The surface this binder covered on its target, a PqqD family protein from Bacillus, was made mostly of loops and strands. A loop bearing a proline and a phenylalanine lay between polar and charged residues on one side and the two ends of the target chain on the other. The binder was an antibody Fv, numbered here sequentially along each chain. All structures and outcomes came from computation, and none was measured experimentally.

Target sequence: MTKYIRNPFVNSRVINNKFYISNHKQGYELNEVSKEIWVLLKNPTSINDITHYIIEEFDGDKDEISKDIEDFIIQLHSKELVDKV

Starting design: VH: EVQLQESGPSLVKPSQTLSLTCSVTGDSVSDYMWSWIRKFPGNKLEYMGYINVFGDTYYHPSLKSRISITRDTSKNQHYLQLSSVTTEDTATYYCANQGGKYWGEGTLVTVSA VL: DIVLTQSPATLSVTPGDSVSLSCRASQSVGANLHWYQQKSHESPRLLIKYINILESGIPSRFSGSGSGTDFTLSINSVETEDFGMYFCQQLYEKPFTFGGGTKLEIK

This is the structural model for those sequences.
């Protein structure tokens, strides 16, 4: 089962009460949900486990949430903000 | 491929400022996050700090009062300054990219009267 | 600061032997434990990321294992080019720290 872990060199910064992370090229804003996902990724975590956690914390269509989390994790990986383990 | 090369003086007197340059070359030079690491006599490695894409820095707490890492992205260079050096700062100094895949050759800096 | 203790400090072997190098952390580092090799007069070389992910170009005789606080770098059938220093590094929490190293030397 593929797990993801955040790149340990990614920095974060709060600017005007908004949370940002950065890769080696540019910064990205995280919202409340994606910030919680970022916290989970301090340790190796699968998309299924992330989805389970977020569904417990958030109301909404479970299928849409699962798809959104998958798309977000793929985006993080493509931007070198997380690594596959 | 990416190449890193440290440059600067190899001998520095106590109380002076050690100043080193890391020059980055290669077709993949879009990395704006660089680290400095040093290796003491006796094979002890210390992660000194880095500078990120925002220009923000991280410094080892023991060095925070004496260290400065800066960059010039137009020259593909980043710089280390370490003030008020003592003989305990004698080490081989390396620059490296994020993740530690690419390292410079290292430069030995001796602090001696 | 998280202290990484490597043992043994020196390991003397004959080429062809299989060896294991230990790295113990003073507290859990999760999966943020990497291994470096440094041969004489060379820069450190990244071998393994995240406990057990072999870096591209590293021979398959190298492997990593462990979890939490106890980690092992294994070399199946040591070759003459493998002699040198080996360092573990934690990247779980700042300041990022290295182990004291294990010297792998020819018997």
């Amino acid at each position: 089962m593929t797990k993801y872990i955040r790149n340990p060199f990614v920095n974060s910064r709060v600017i005007n009460n908004k949370f940002y992370i950065s890769n080696h090229k540019q910064g990205y804003e995280l919202n409340e949900v994606s910030k919680e996902i970022w916290v989970l990724l301090k340790n190796p975590t699968s998309i299924n486990d992330i989805t389970h956690y977020i569904i417990e914390e958030f109301d909404g269509d479970k299928d849409e949430i699962s798809k959104d989390i998958e798309d977000f994790i793929i985006q993080l990986h493509s931007k070198e903000l997380v690594d596959k383990v | 491929e990416v190449q890193l090369q440290e440059s600067g003086p190899s001998l520095v007197k106590p109380s002076q400022t050690l100043s080193l340059t890391c020059s980055v070359t290669g077709d993949s030079v879009s990395d704006y996050m660089w680290s400095w690491i040093r290796k003491f006599p006796g094979n002890k490695l210390e992660y000194m700090g880095y500078i990120n894409v925002f220009g923000d820095t991280y410094y080892h707490p023991s060095l925070k009062s004496r260290i400065s890492i800066t960059r010039d992205t137009s020259k593909n260079q980043h710089y280390l300054q370490l003030s008020s050096v003592t003989t305990e700062d004698t080490a081989t100094y390396y620059c490296a990219n994020q993740g530690g895949k690419y390292w410079g050759e290292g430069t030995l800096v001796t602090v001696s009267a | 600061d998280i202290v990484l203790t490597q043992s043994p400090a020196t390991l003397s072997v004959t080429p062809g032997d299989s060896v294991s190098l230990s790295c113990r952390a003073s507290q859990s580092v999760g999966a943020n434990l990497h291994w470096y090799q440094q041969k004489s007069h060379e820069s450190p070389r990244l071998l393994i990321k995240y406990i057990n992910i072999l870096e591209s170009g590293i021979p398959s005789r190298f492997s990593g294992s462990g979890s939490g606080t106890d980690f092992t770098l294994s070399i199946n059938s040591v070759e003459t080019e493998d002699f040198g220093m080996y360092f573990c590094q934690q990247l779980y929490e700042k300041p990022f720290t290295f182990g004291g190293g294990t010297k792998l030397e020819i018997k």

Binder residues are marked heavy or light, and each trial was compared with the incumbent, the best design up to that point.

Trial 1 made heavy S30P + heavy D56E + light F96W. The serine had grazed target H24, the aspartate had formed a salt bridge with target R13, and the phenylalanine had rested on target F9. The variant ranked better and became the incumbent. Heavy P30 made no lasting contact, heavy E56 kept the bridge, and light W96 stayed on F9. A longer acid or broader ring may have fitted better, but the contacts did not say which mutation helped.

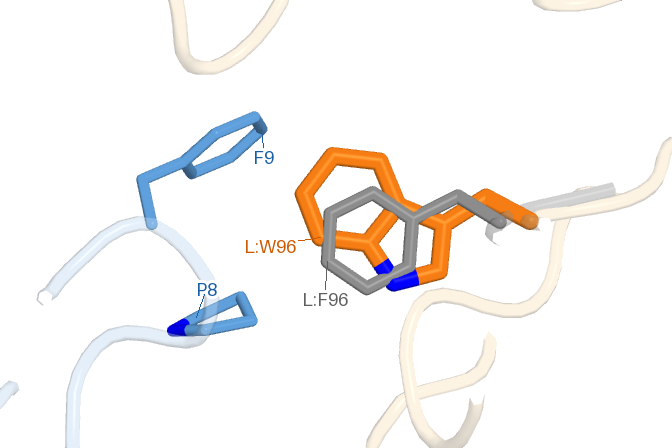
Light F96W beside target P8 and F9, with the old side chain gray, the new one orange and target residues blue. Only one of the repeated predictions is pictured each time, with dashes for its possible hydrogen bonds; the text counts only contacts that most of the models share.

Trial 2, heavy G100K, changed a CDR-H3 glycine with no stable hold on the target. This was predicted to boost binding and was carried forward. The lysine formed a salt bridge with target E80, and heavy Y32 settled against target F9, N23 and H24, although heavy Y50 lost a hydrogen bond to target N11. Charge pairing and the repacking nearby probably both contributed.

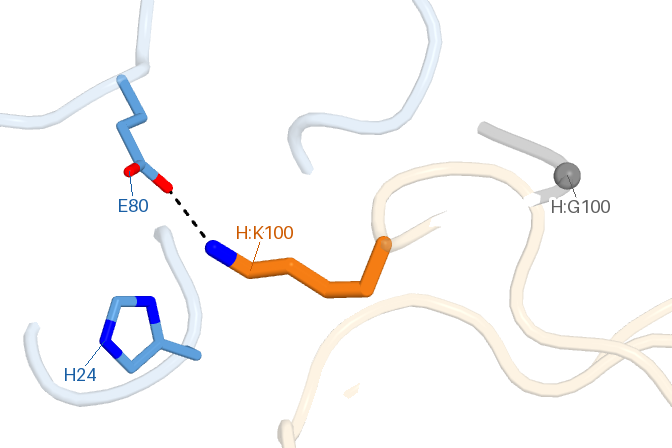
Heavy G100K with target H24 and E80, the old binder overlaid on the new pose.

Trial 3 combined heavy Q98W + light L91I. Both original residues had touched target F9, and the leucine also met target P8. The pair ranked far worse. Light I91 kept those contacts and heavy W98 spread across target N7, F9, V10, N23, H24 and E80, but heavy Y32 lost F9 and N23. The tryptophan may have crowded out a useful neighbour.

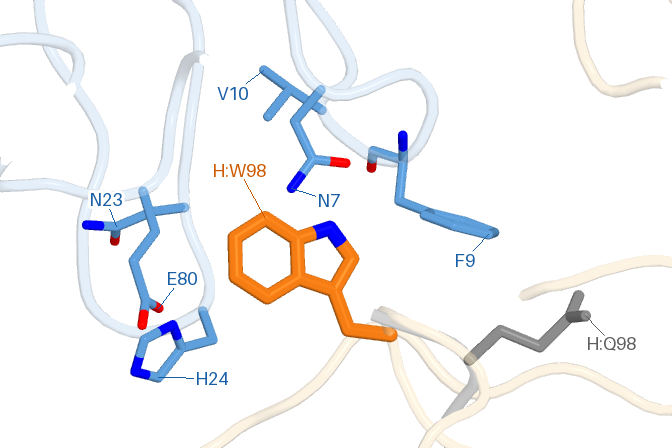
Heavy Q98W with target N7, F9, V10, N23, H24 and E80, the old binder overlaid on the new pose.

In trial 4, heavy F54P + light Y92V replaced a CDR-H2 ring lying on target N11, S12, R13 and S22, and a CDR-L3 tyrosine that packed against target K42 and hydrogen-bonded to it through the backbone. Binding was predicted to be much worse. The pose shifted, the proline had no steady contact, and the valine only brushed K42. Neither small residue seemed able to cover what the rings had.

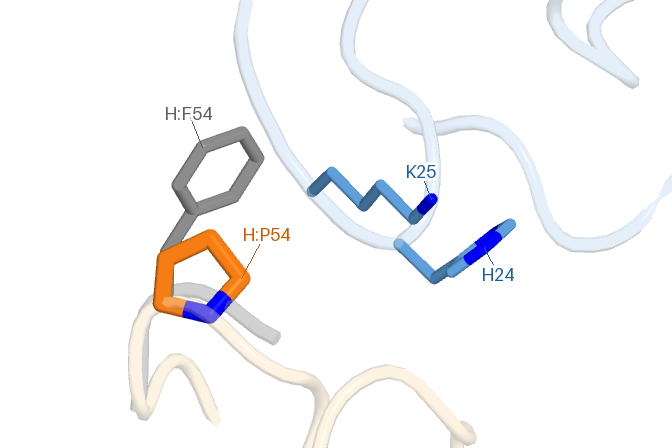
Heavy F54P with target H24 and K25, the old binder overlaid on the new pose.

Trial 5 was heavy Y32F + heavy F54W. The tyrosine had touched target F9, N23 and H24 and hydrogen-bonded to the backbone of target E80, while the phenylalanine had covered target N11, S12, R13 and S22. Superior by the score, this variant took over as incumbent. Heavy F32 kept F9 and N23, and its backbone hydrogen-bonded to N11 and N23. Heavy W54 extended to target Y20 and I21 and hydrogen-bonded to the backbone of target K25. Tryptophan offers a wide face and a donor that phenylalanine lacks, which likely suited these strands, though the two mutations shared the credit.

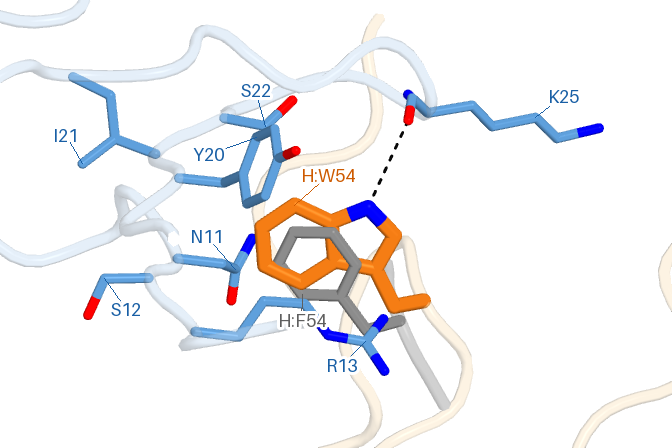
Heavy F54W with target N11, S12, R13, Y20, I21, S22 and K25.

Trial 6, heavy M33T, altered a CDR-H1 methionine that leaned on target F9. It was predicted to diminish binding. Threonine still reached F9, but heavy F32 next door lost that contact and its backbone hydrogen bonds. The long, flexible methionine apparently supported the loop's fit better than a short, branched residue.

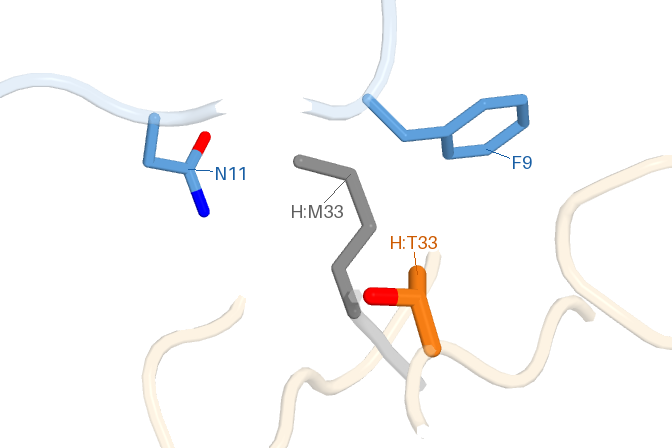
Heavy M33T with target F9 and N11.

Trial 7 brought together heavy Y50M + light Y50E + light L91M. The heavy tyrosine had no steady contact by then, and the leucine sat on target P8 and F9. Light Y50 lay across target I5, P8, D83 and V85, hydrogen-bonding to D83. The result was far inferior by the score, with no reliable pose. One plausible cause was putting an acid on a largely nonpolar patch beside an aspartate.

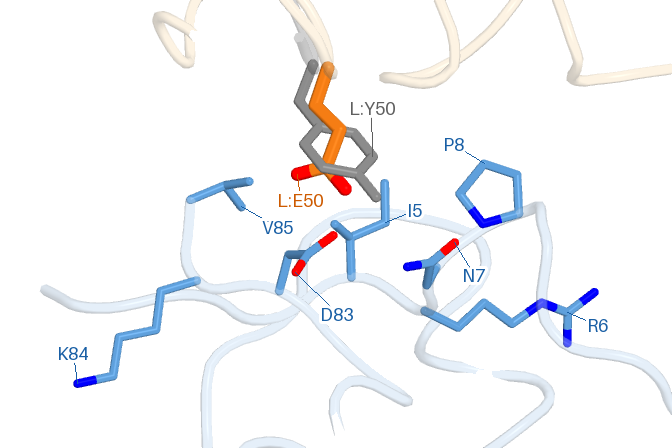
Light Y50E near target I5, P8, D83 and V85, the variant overlaid on the earlier pose.

In trial 8, heavy V53Q + light A31L enlarged a valine touching target H24 and K25 and an alanine touching target P44. The design ranked worse. The glutamine added hydrogen bonds to target N11, S22 and H24, and the leucine reached target V85, yet heavy F32 lost its backbone hydrogen bonds and its hold on target F9. The new contacts may have come at the expense of better ones.

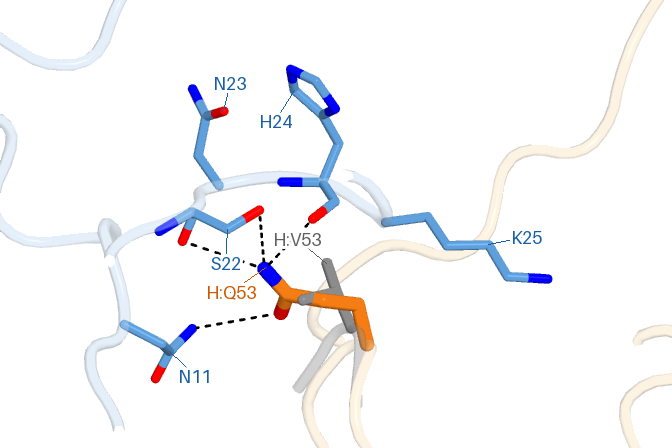
Heavy V53Q with target N11, S22, N23, H24 and K25.

Trial 9 tested heavy F32W + light L91V. The phenylalanine had packed against target F9 and N23, and the leucine against target P8 and F9. The ranking was essentially unchanged, so the incumbent stayed. Heavy W32 added target N7, V10 and E80 and kept the backbone bond to N23, but lost the one to target N11. Light V91 retained P8 and F9. Gains and losses may have cancelled.

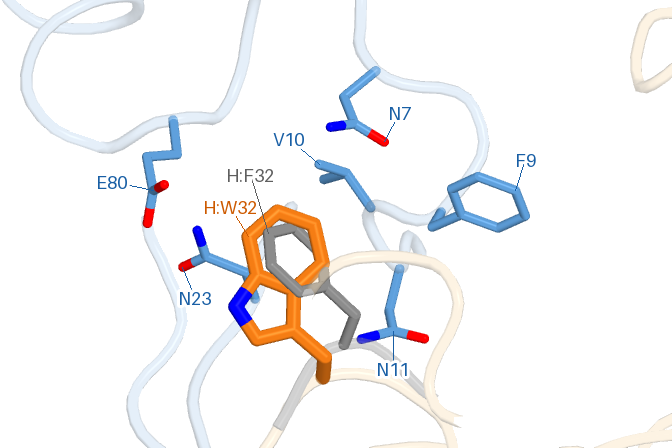
Heavy F32W with target N7, F9, V10, N11, N23 and E80.

Trial 10, heavy W54F + light W96F, restored the starting residues where tryptophans had covered the target strands from N11 to R13 and Y20 to S22, and target F9. It was predicted to bind worse. Light F96 still met F9, but heavy F54 held only N11 and R13, without the bond to target K25. The shrunken footprint pointed to heavy position 54, though it was not tested alone.

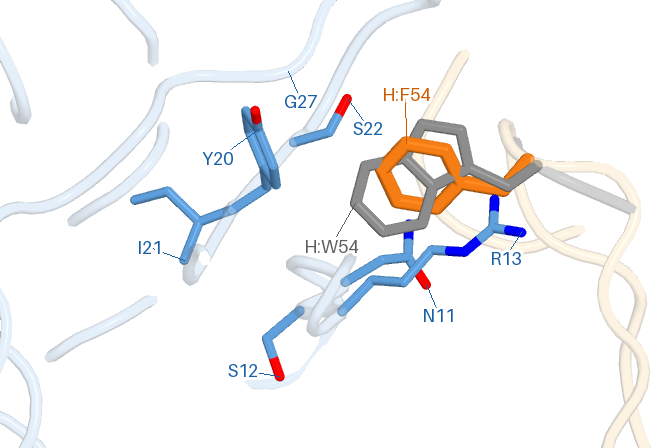
Heavy W54F with target N11, S12, R13, Y20, I21, S22 and G27.

Trial 11 applied light I53D + light W96P to residues resting on target V85 and F9, respectively. The variant ranked far worse and could not be placed with confidence. An acid is a poor partner for valine, and proline both removes the aromatic face and constrains the loop, so either could have been responsible.

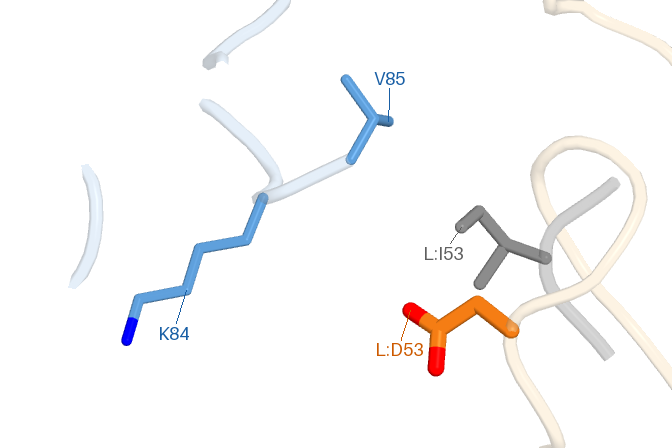
Light I53D with target K84 and V85.

Trial 12 made heavy G99E + light A31I + light Y50E. The glycine had skimmed target F9, the alanine had met target P44, and the tyrosine had spanned target I5, P8, D83 and V85. Predicted binding was greatly diminished, and the pose was uncertain. Acids next to F9 and D83 were plausible liabilities.

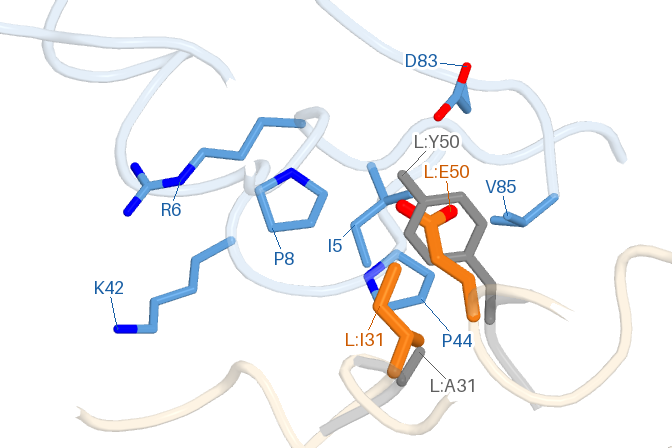
Light Y50E and light A31I near target I5, P8, P44, D83 and V85, the variant overlaid on the earlier pose.

Trial 13 was heavy D31N + heavy F32Y + light L91V. The aspartate had lightly touched target N23 and H24, the phenylalanine had packed on target F9 and N23, and the leucine on target P8 and F9. This was inferior by the score. Light V91 kept its contacts, but heavy N31 had no steady partner, heavy Y32 touched only H24, and heavy W54 lost its bond to target K25. Since the valine had been tolerated in trial 9, the CDR-H1 mutations were the likelier cause.

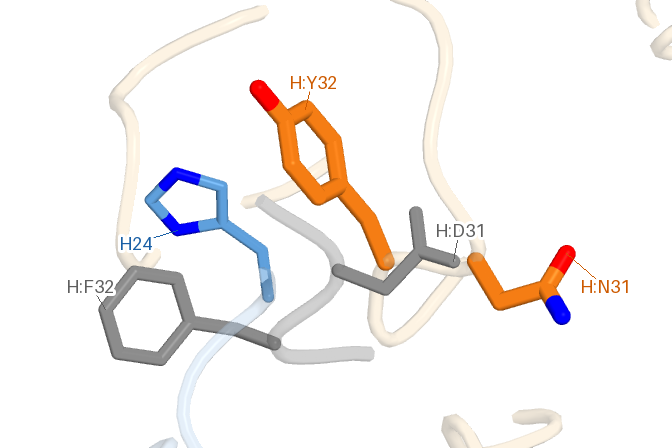
Heavy F32Y and heavy D31N with target H24, the old binder overlaid on the new pose.

Trial 14, light Y92T, changed only the tyrosine that packed against and hydrogen-bonded to target K42. It ranked worse. Threonine made no lasting contact, and across the interface heavy F32 lost target F9 and its backbone hydrogen bonds. A ring lying along the lysine's carbon chain may have steadied the whole pose.

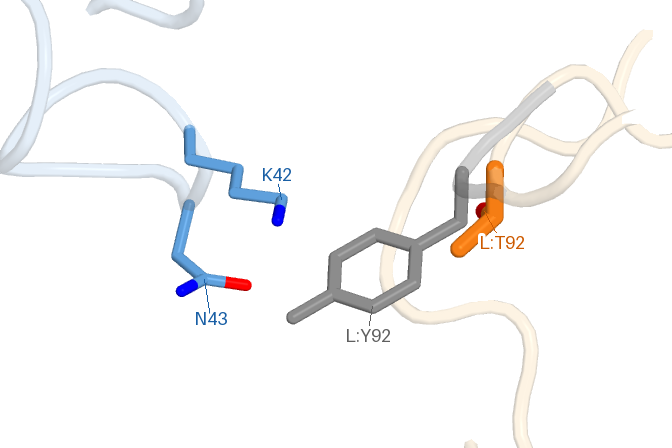
Light Y92T with target K42 and N43.

Trial 15 combined light Y50S + light L91R + light Y92L, replacing the residues that covered the target patch around D83, the target P8 and F9 pair, and target K42. It was predicted to bind far worse, and no dependable pose emerged. Removing both rings while placing a charge against nonpolar residues probably left the light chain little to hold.

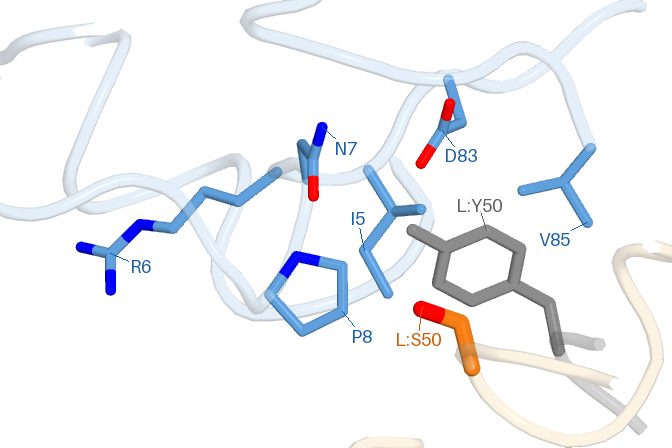
Light Y50S near target I5, P8, D83 and V85.

In trial 16, light Y50K + light Y92E put opposite charges where tyrosines had met target D83 and K42. By the score it was far inferior, with no trustworthy pose. Salt bridges were conceivable, but charge complementarity seemingly could not replace aromatic packing.

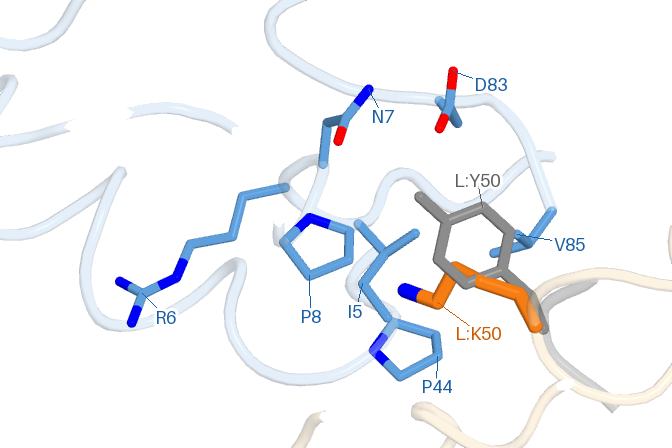
Light Y50K near target I5, P8, D83 and V85, the variant overlaid on the earlier pose.

Trial 17 paired heavy W54Y + light Y50N, changing the ring over the target strands around R13 and S22 and the ring over target I5, P8, D83 and V85. It ranked much worse, and its placement was doubtful. Asparagine can hydrogen-bond but covers little surface, which may explain the loss, though the smaller heavy ring could also have contributed.

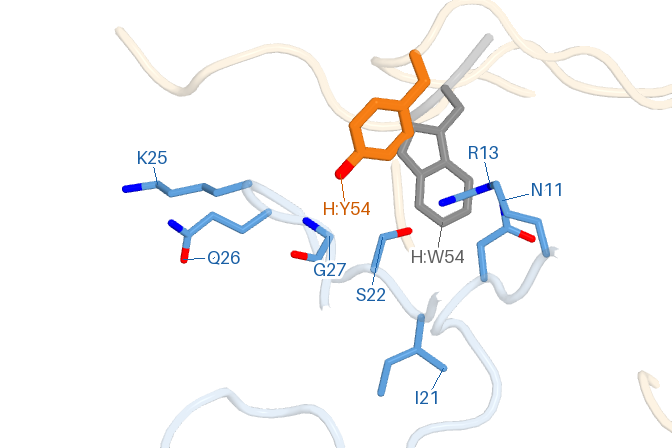
Heavy W54Y with target N11, R13, I21, S22, K25, Q26 and G27.

The best design overall came from trial 5, carrying heavy S30P + heavy Y32F + heavy F54W + heavy D56E + heavy G100K + light F96W. It ranked far better than the start, and its interface was predicted with confidence.

Final design: VH: EVQLQESGPSLVKPSQTLSLTCSVTGDSVPDFMWSWIRKFPGNKLEYMGYINVWGETYYHPSLKSRISITRDTSKNQHYLQLSSVTTEDTATYYCANQGKKYWGEGTLVTVSA VL: DIVLTQSPATLSVTPGDSVSLSCRASQSVGANLHWYQQKSHESPRLLIKYINILESGIPSRFSGSGSGTDFTLSINSVETEDFGMYFCQQLYEKPWTFGGGTKLEIK

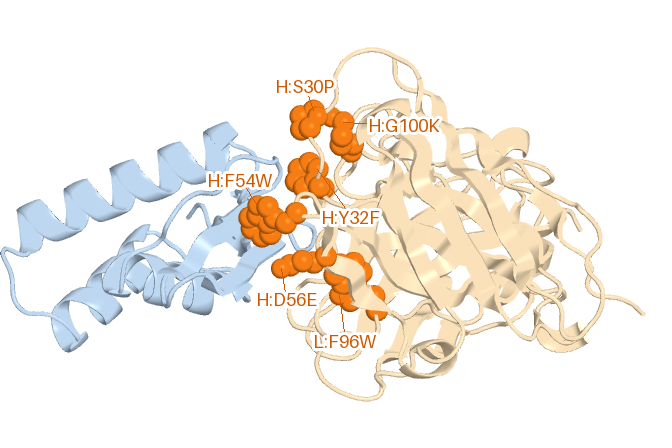
The final complex, with the target pale blue, the binder pale orange and side chains that differ from the start as orange spheres.

For this target, the predictions favor enclosing F9 with heavy F32, M33 and Q98 and light L91 and W96, while preserving the backbone hydrogen bonds of heavy F32. They favor tryptophan at heavy 54 across the strands, with an acid at heavy 56 facing target R13. Lysine beat glycine at heavy 100, although its bridge to target E80 was not among the final design's contacts. On the light chain, they favor tyrosine at 92 against target K42 and at 50 over target I5, P8, D83 and V85. Every design lacking light Y50 lost a reliable pose, though each carried other mutations too. The changes to avoid appear to be shrinking these rings, putting charges against the nonpolar patches, and adding bulk that unseats heavy position 32.